# Mutating a nanobody against a SUKH-4 family immunity protein

The starting design was a nanobody modelled against a largely helical surface of a SUKH-4 family immunity protein from Streptomyces niveus.

Target sequence: MRSRWDRDIESFVFCLAEFRKLRDAKTEDSDNETLIHSFRTAVSAFDPTPLADEDSDWNLMLDEIIDGLW

Starting nanobody: QVQLQESGGGLVQAGGSLRLSCAASGNILDRALMGWYRQAPGKEREFVAAIFRRGSPYYADSVKGRFTISRDNAKNTVYLQMNSLKPEDTAVYYCASPLFDYWGQGTQVTVSS

Backbone model:
Amino acid sequence: MRSRWDRDIESFVFCLAEFRKLRDAKTEDSDNETLIHSFRTAVSAFDPTPLADEDSDWNLMLDEIIDGLW
Amino acid sequence: QVQLQESGGGLVQAGGSLRLSCAASGNILDRALMGWYRQAPGKEREFVAAIFRRGSPYYADSVKGRFTISRDNAKNTVYLQMNSLKPEDTAVYYCASPLFDYWGQGTQVTVSS
């Protein structure tokens, strides 16, 4: 059985890779809500923990994108 | 654009300590996640540590317990405190904004036995 600790770093690396896909897909014409939905779907299918708390670092960053800070 | 400049590298004996600094510029979102990576000769660049703006840190297994990443948001600076250094830690250390693929020029850390 792998420790939860080892899972946390794997999930961090996974989230990073998925965010880079979101970044690469972003254009002047892209829909941020669609991109964020794709990110959330992929991350939650791999490990729901990074997005479980609304105040998590990943959720807060996604909220900044939704609010147009990006 | 983000500009990243590392400092604090050098030569140190095994068991010693060094503190790396990274001065970062750019917008807030580009600096939301900051990190350190390293590359030893003949090897791929590898993840060392990362820290979110709120201060949540993440570490590679090989450095956990020995290295501490921190940041001072008022100074736009990220630090890597490296303790209990081993010869295997010898590498060029890069400051990074990994979400957006911004990289510093690197600073050499050499740990002698």

Numbering is sequential along each chain and follows no antibody scheme. All structures, and all judgments of whether binding rose, fell or held, came from computation rather than measurement.

The binder's L33, F47, A50, F52 and Y58 gathered around target F12. In CDR3, L99 lay against target L16, F19, W58 and M61, while binder L29 and F100 met target W70. Salt bridges joined binder R53 to target E64, and binder D101 to target R20 and R23.

## Y to G at position 58 and L to K at position 99

Together, these mutations were predicted to be severely damaging relative to the starting design. Binder Y58 had touched target F12, and L99 had occupied a hydrophobic patch. The variant could not be placed reliably, so its contacts were unknown. Losing a ring or burying a charge could each have been costly.

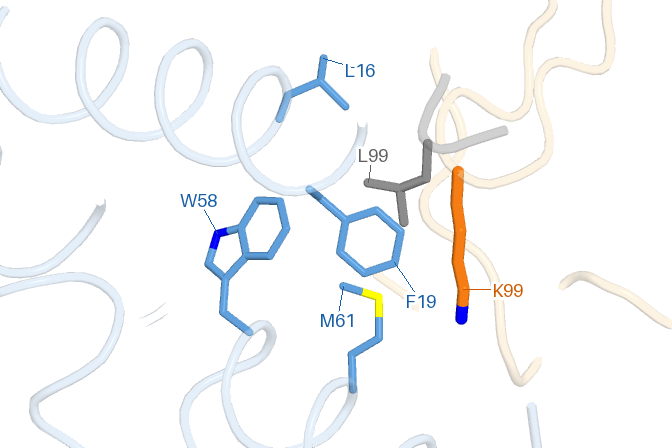
L to K at position 99, overlaid on the earlier pose, with the old side chain gray, the new one orange and target L16, F19, W58 and M61 blue. Each close-up shows one of several predicted models, with close polar atoms joined by dashes; some don't hold up in repeat predictions, and the text doesn't count them.

## D to P at position 101

Proline in this CDR3 position was predicted to be tolerated, but was not kept. Salt bridges to target R20 and R23 gave way to simple contact with R20. Binder L29 gained target I65, while binder F100 lost target F19 and W70. The salt bridges therefore seemed dispensable here.

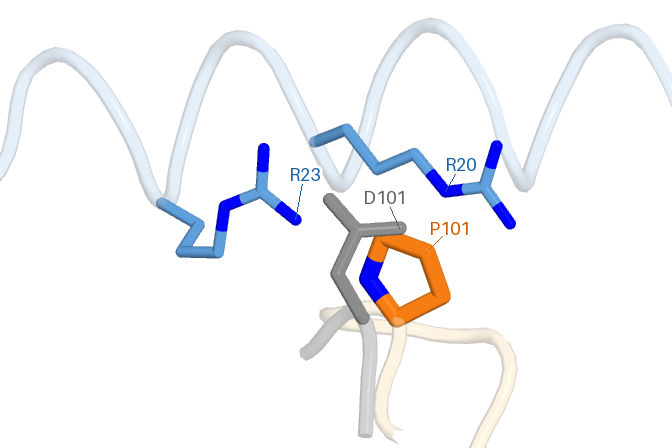
D to P at position 101, with target R20 and R23.

## S to G at position 56

The prediction for this CDR2 mutation was damaging. Serine's hydrogen bond to target D57 disappeared, although the backbones of binder R54 and G55 formed new ones to that residue. Either the lost bond or glycine's extra flexibility might have been responsible.

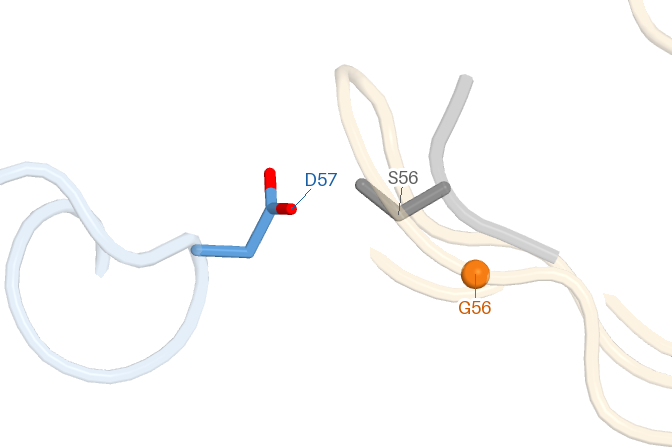
S to G at position 56, with target D57.

## F to Q at position 52

Glutamine here was predicted to be highly damaging. The CDR2 phenylalanine had rested against target F12, D57 and W58, and without it no dependable pose emerged. A polar amide was probably a poor substitute beside two aromatic rings.

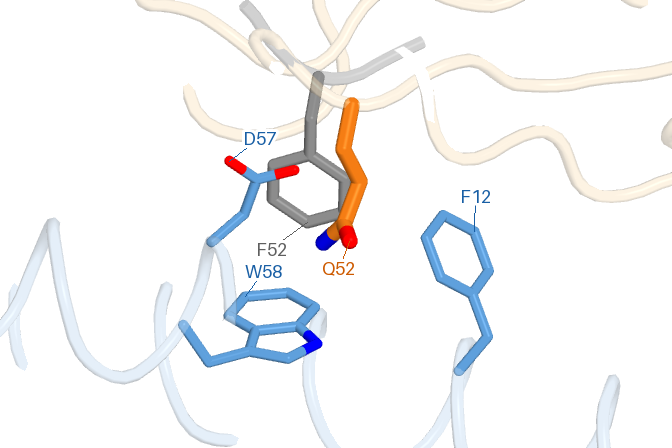
F to Q at position 52, with target F12, D57 and W58.

## P to L at position 98

This CDR3 mutation was predicted to be tolerated, leaving the starting design as the running best. Leucine preserved the contact with target L16 and the backbone hydrogen bond to target R20, and also reached target F12. Binder L99 lost target L16, perhaps cancelling the gain.

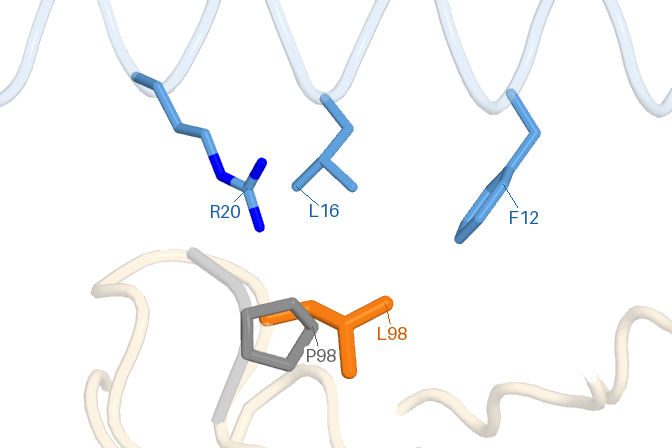
P to L at position 98, with target F12, L16 and R20.

## L to E at position 29

Predicted to be advantageous, this CDR1 variant became the running best. Glutamate leaned on target W70 as leucine had. Binder A32 gained target W70 and binder D61 gained target W5, while binder F100 lost target F19. These small shifts did not clearly explain the improvement.

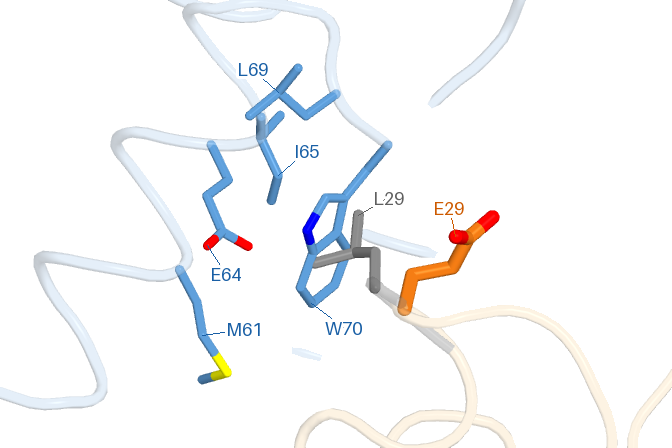
L to E at position 29, with target M61, E64, I65, L69 and W70.

## L to F at position 33 and F to W at position 100

Added to the E29 design, this pair was predicted to be strongly damaging. Binder L33 had met target F12, and binder F100 had met target R23 and W70. The variant had no trustworthy pose. The larger side chains may have crowded the interface, but neither could be blamed individually.

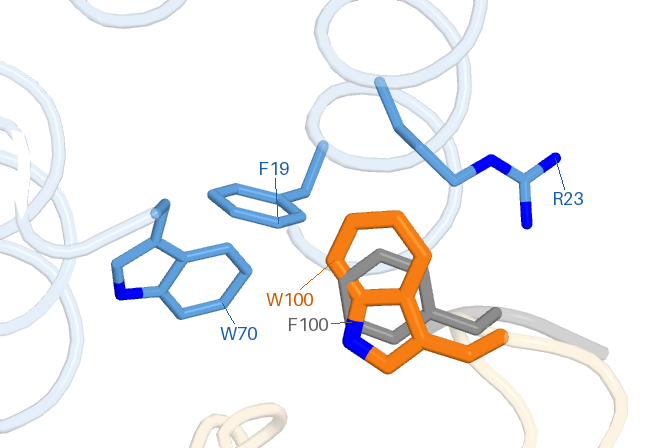
F to W at position 100, with target F19, R23 and W70.

## Y to I at position 58

Isoleucine was predicted to be advantageous and joined E29 in the running best. This CDR2 position still touched target F12, while binder A32 gained target M61 and binder D61 lost target W5. An aliphatic side chain apparently sufficed beside F12, though why it did better was unclear.

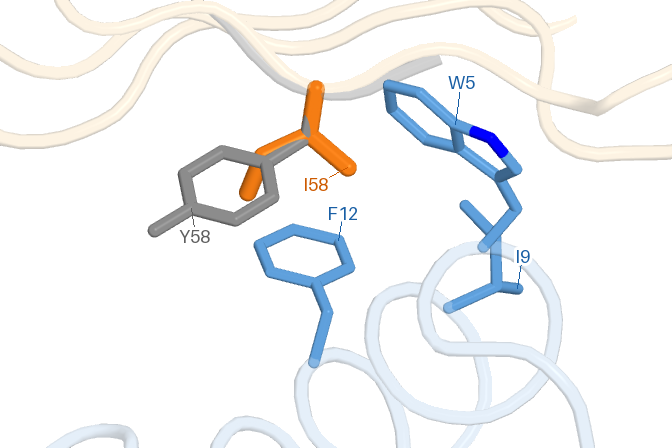
Y to I at position 58, with target W5, I9 and F12.

## L to Y at position 99

This mutation was predicted to be severely damaging. Leucine had contacted target L16, F19 and W58, whereas tyrosine lay against target F19, R20, R23 and W70. Target R23 lost both its hydrogen bond to this residue's backbone and its salt bridge to binder D101. The ring was probably too large for leucine's recess.

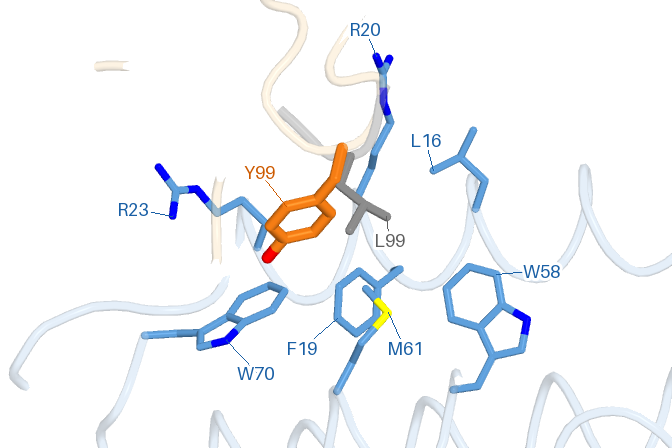
L to Y at position 99, with target L16, F19, R20, R23, W58, M61 and W70.

## A to F at position 32 and I to M at position 58

The combination was predicted to be advantageous, so the running best now carried E29, F32 and M58. In CDR1, phenylalanine retained alanine's contacts with target M61 and W70 and extended to D57 and L60. Methionine touched target I9 as well as F12, while binder F52 lost target M61. Broader nonpolar coverage plausibly helped, although the two contributions were not separated.

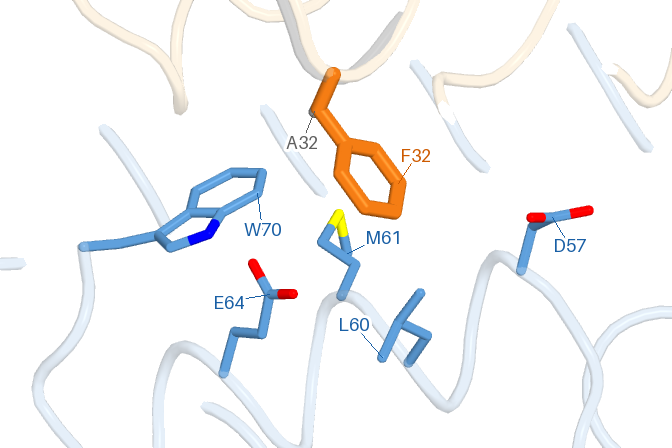
A to F at position 32, with target D57, L60, M61, E64 and W70.

## A to L at position 50

Against the new running best, this CDR2 mutation was predicted to be damaging. Leucine touched target F12 just as alanine had, but the binder's framework residue F47 lost its own contact with that ring. The added bulk may have displaced a useful neighbour.

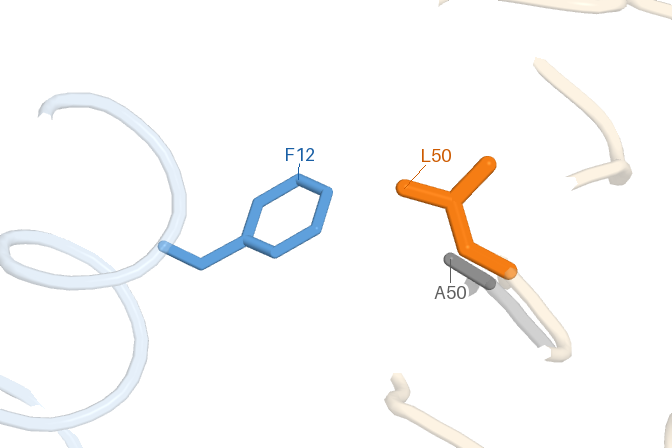
A to L at position 50, with target F12.

## L to Y at position 99 and F to W at position 100

These CDR3 mutations were predicted to be very damaging together. Tyrosine again gave up target L16 and W58, and tryptophan kept target R23 and W70 but lost F19. Among other shifts, binder F32 left target D57 and L60 and picked up F19. The earlier tyrosine variant suggested that position 99 could account for the loss, leaving tryptophan's role uncertain.

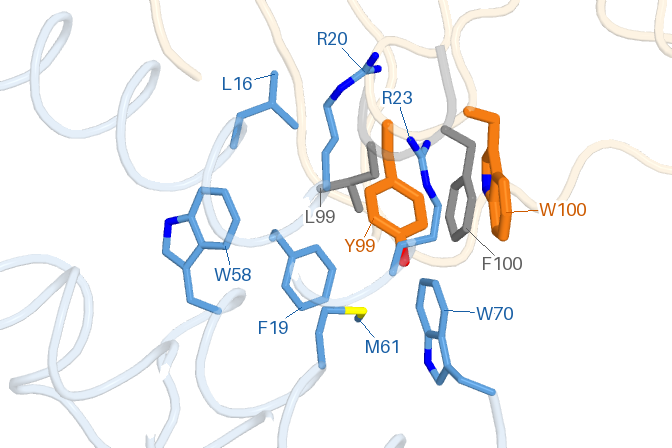
L to Y at position 99 and F to W at position 100, with target L16, F19, R20, R23, W58, M61 and W70.

## L to Y at position 99, alongside F32 and M58

Tyrosine alone was also predicted to be severely damaging. Despite backbone hydrogen bonds to target R20 and R23, it missed L16 and W58, and binder F32 again lost target D57 and L60. Every tyrosine variant had forfeited target L16 and W58, which suggested that reaching them mattered.

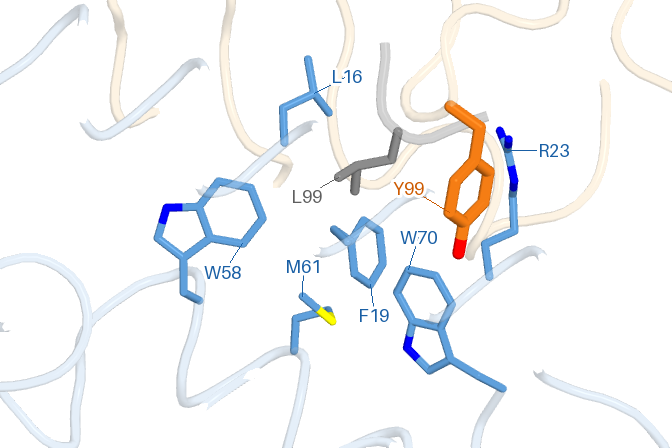
L to Y at position 99, with target L16, F19, R23, W58, M61 and W70.

## Y to M at position 59

Methionine was predicted to be tolerated and was not carried forward. The CDR2 tyrosine had only grazed target W5 and I9, and methionine merely brushed I9. So peripheral a position probably had little to gain or lose.

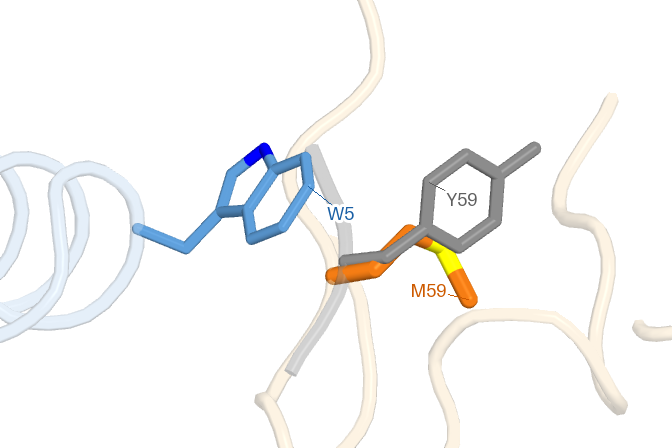
Y to M at position 59, with target W5.

## A to S at position 50

The running best stayed in place after this mutation, which was predicted to be tolerated. Serine maintained alanine's contact with target F12. Taken with the leucine variant, this implied that small size mattered more here than strict hydrophobicity.

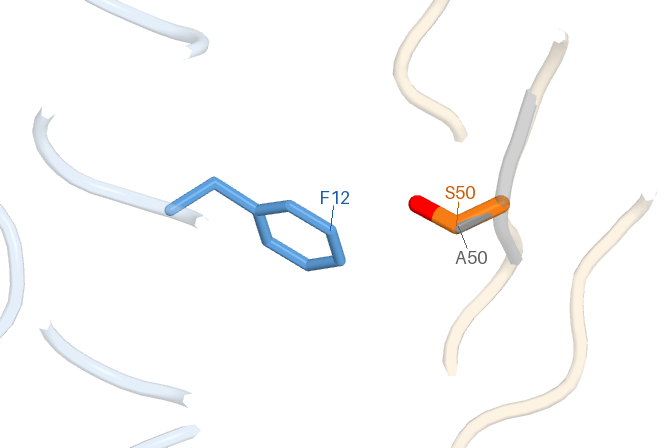
A to S at position 50, with target F12.

## F to E at position 100

A strongly damaging effect was predicted for glutamate here. Phenylalanine had lain against target F19, R23 and W70, while glutamate scarcely reached the latter two. Binder E29, F32 and P98 also lost target W70, L60 and L16, respectively. A nearby arginine apparently could not compensate for the missing aromatic surface.

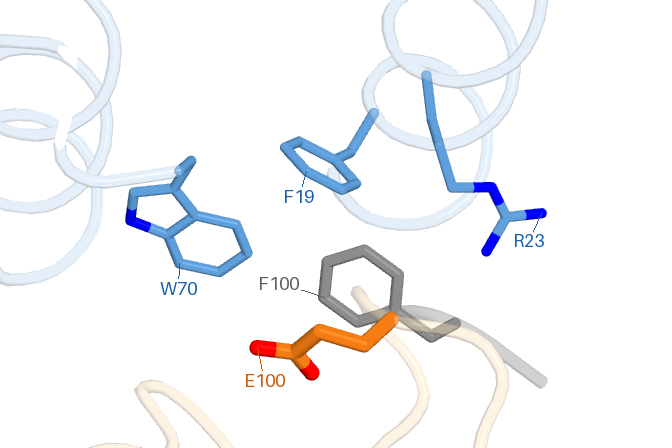
F to E at position 100, with target F19, R23 and W70.

## L to K at position 99

On its own, lysine was predicted to be highly damaging. It lost leucine's contacts with target L16, F19, W58 and W70 and settled beside the positively charged target R23. Lost hydrophobic packing and charge repulsion were the likely causes, and may also have contributed when lysine was paired with binder G58.

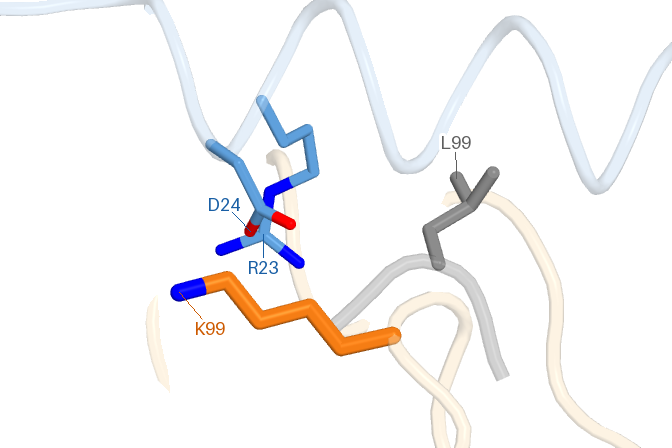
L to K at position 99, with the old binder overlaid on the new pose beside target R23 and D24.

## S to A at position 56

Alanine was predicted to be tolerated, though serine stayed in the running best. The hydrogen bond to target D57 dwindled to a glancing contact with no evident cost. Glycine's earlier penalty therefore more likely reflected backbone flexibility than the missing hydroxyl.

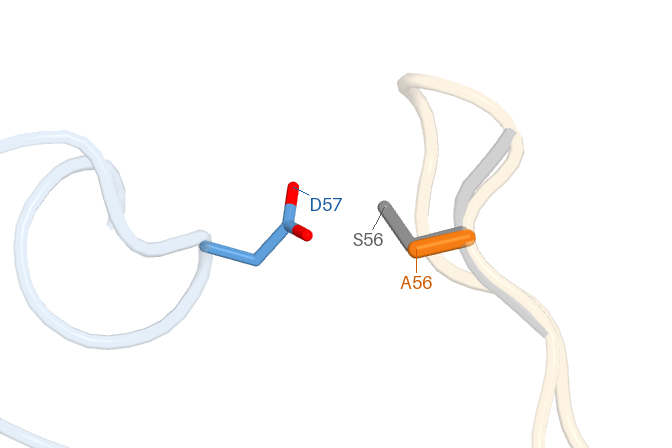
S to A at position 56, with target D57.

## F to V at position 32

Valine was predicted to be severely damaging. It held target M61 and W70 but fell short of D57 and L60, and renewed contact between binder F52 and target M61 did not compensate. This single mutation supported a role for the large ring, without showing what binder M58 contributed.

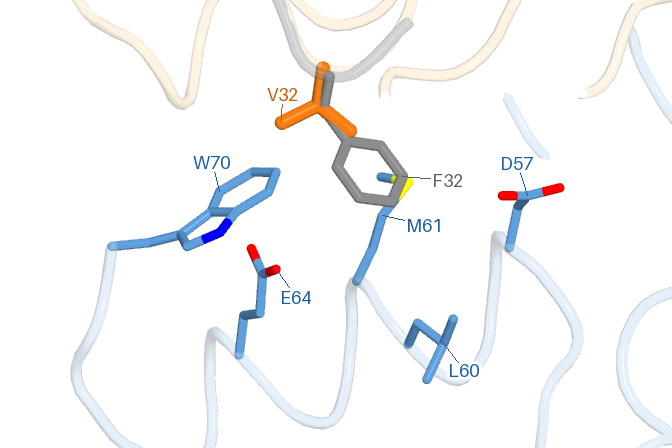
F to V at position 32, with target D57, L60, M61, E64 and W70.

## The final design

The best design carried L to E at position 29, A to F at position 32 and Y to M at position 58. It was predicted to bind far better than the start, and its interface was modelled with confidence.

Final nanobody: QVQLQESGGGLVQAGGSLRLSCAASGNIEDRFLMGWYRQAPGKEREFVAAIFRRGSPMYADSVKGRFTISRDNAKNTVYLQMNSLKPEDTAVYYCASPLFDYWGQGTQVTVSS

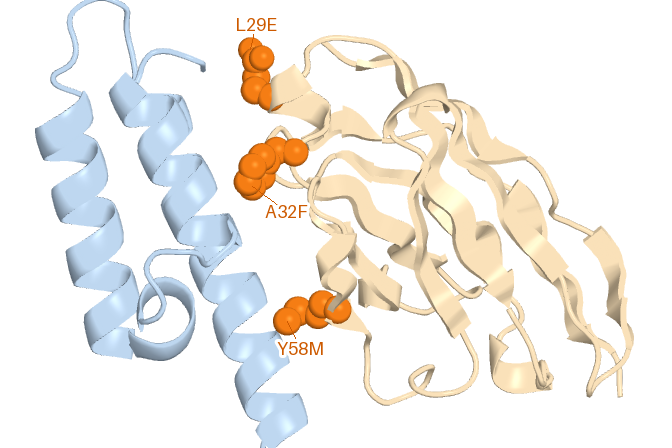
The final complex, with the target pale blue, the binder pale orange and side chains that differ from the start as orange spheres.

## What this target wants from a binder

The predictions favored hydrophobic side chains sized to their sites. On the binder, these were leucine at 99 against target L16, F19 and W58, and phenylalanines at 32 against target L60 and M61, at 52 against target W58, and at 100 against target F19 and W70. Around target F12, they favored a small residue at binder position 50 and an aliphatic one at 58. Glutamate was preferred to leucine at 29 for unclear reasons, while binder positions 56, 59, 98 and 101 each accepted a substitution.

The predictions argued against tyrosine or lysine at 99, glutamine at 52, glutamate at 100, valine at 32, leucine at 50 and glycine at 56. Overall, disturbing the fitted hydrophobic contacts cost much more predicted binding than giving up the side-chain hydrogen bond at 56 or the salt bridges at 101.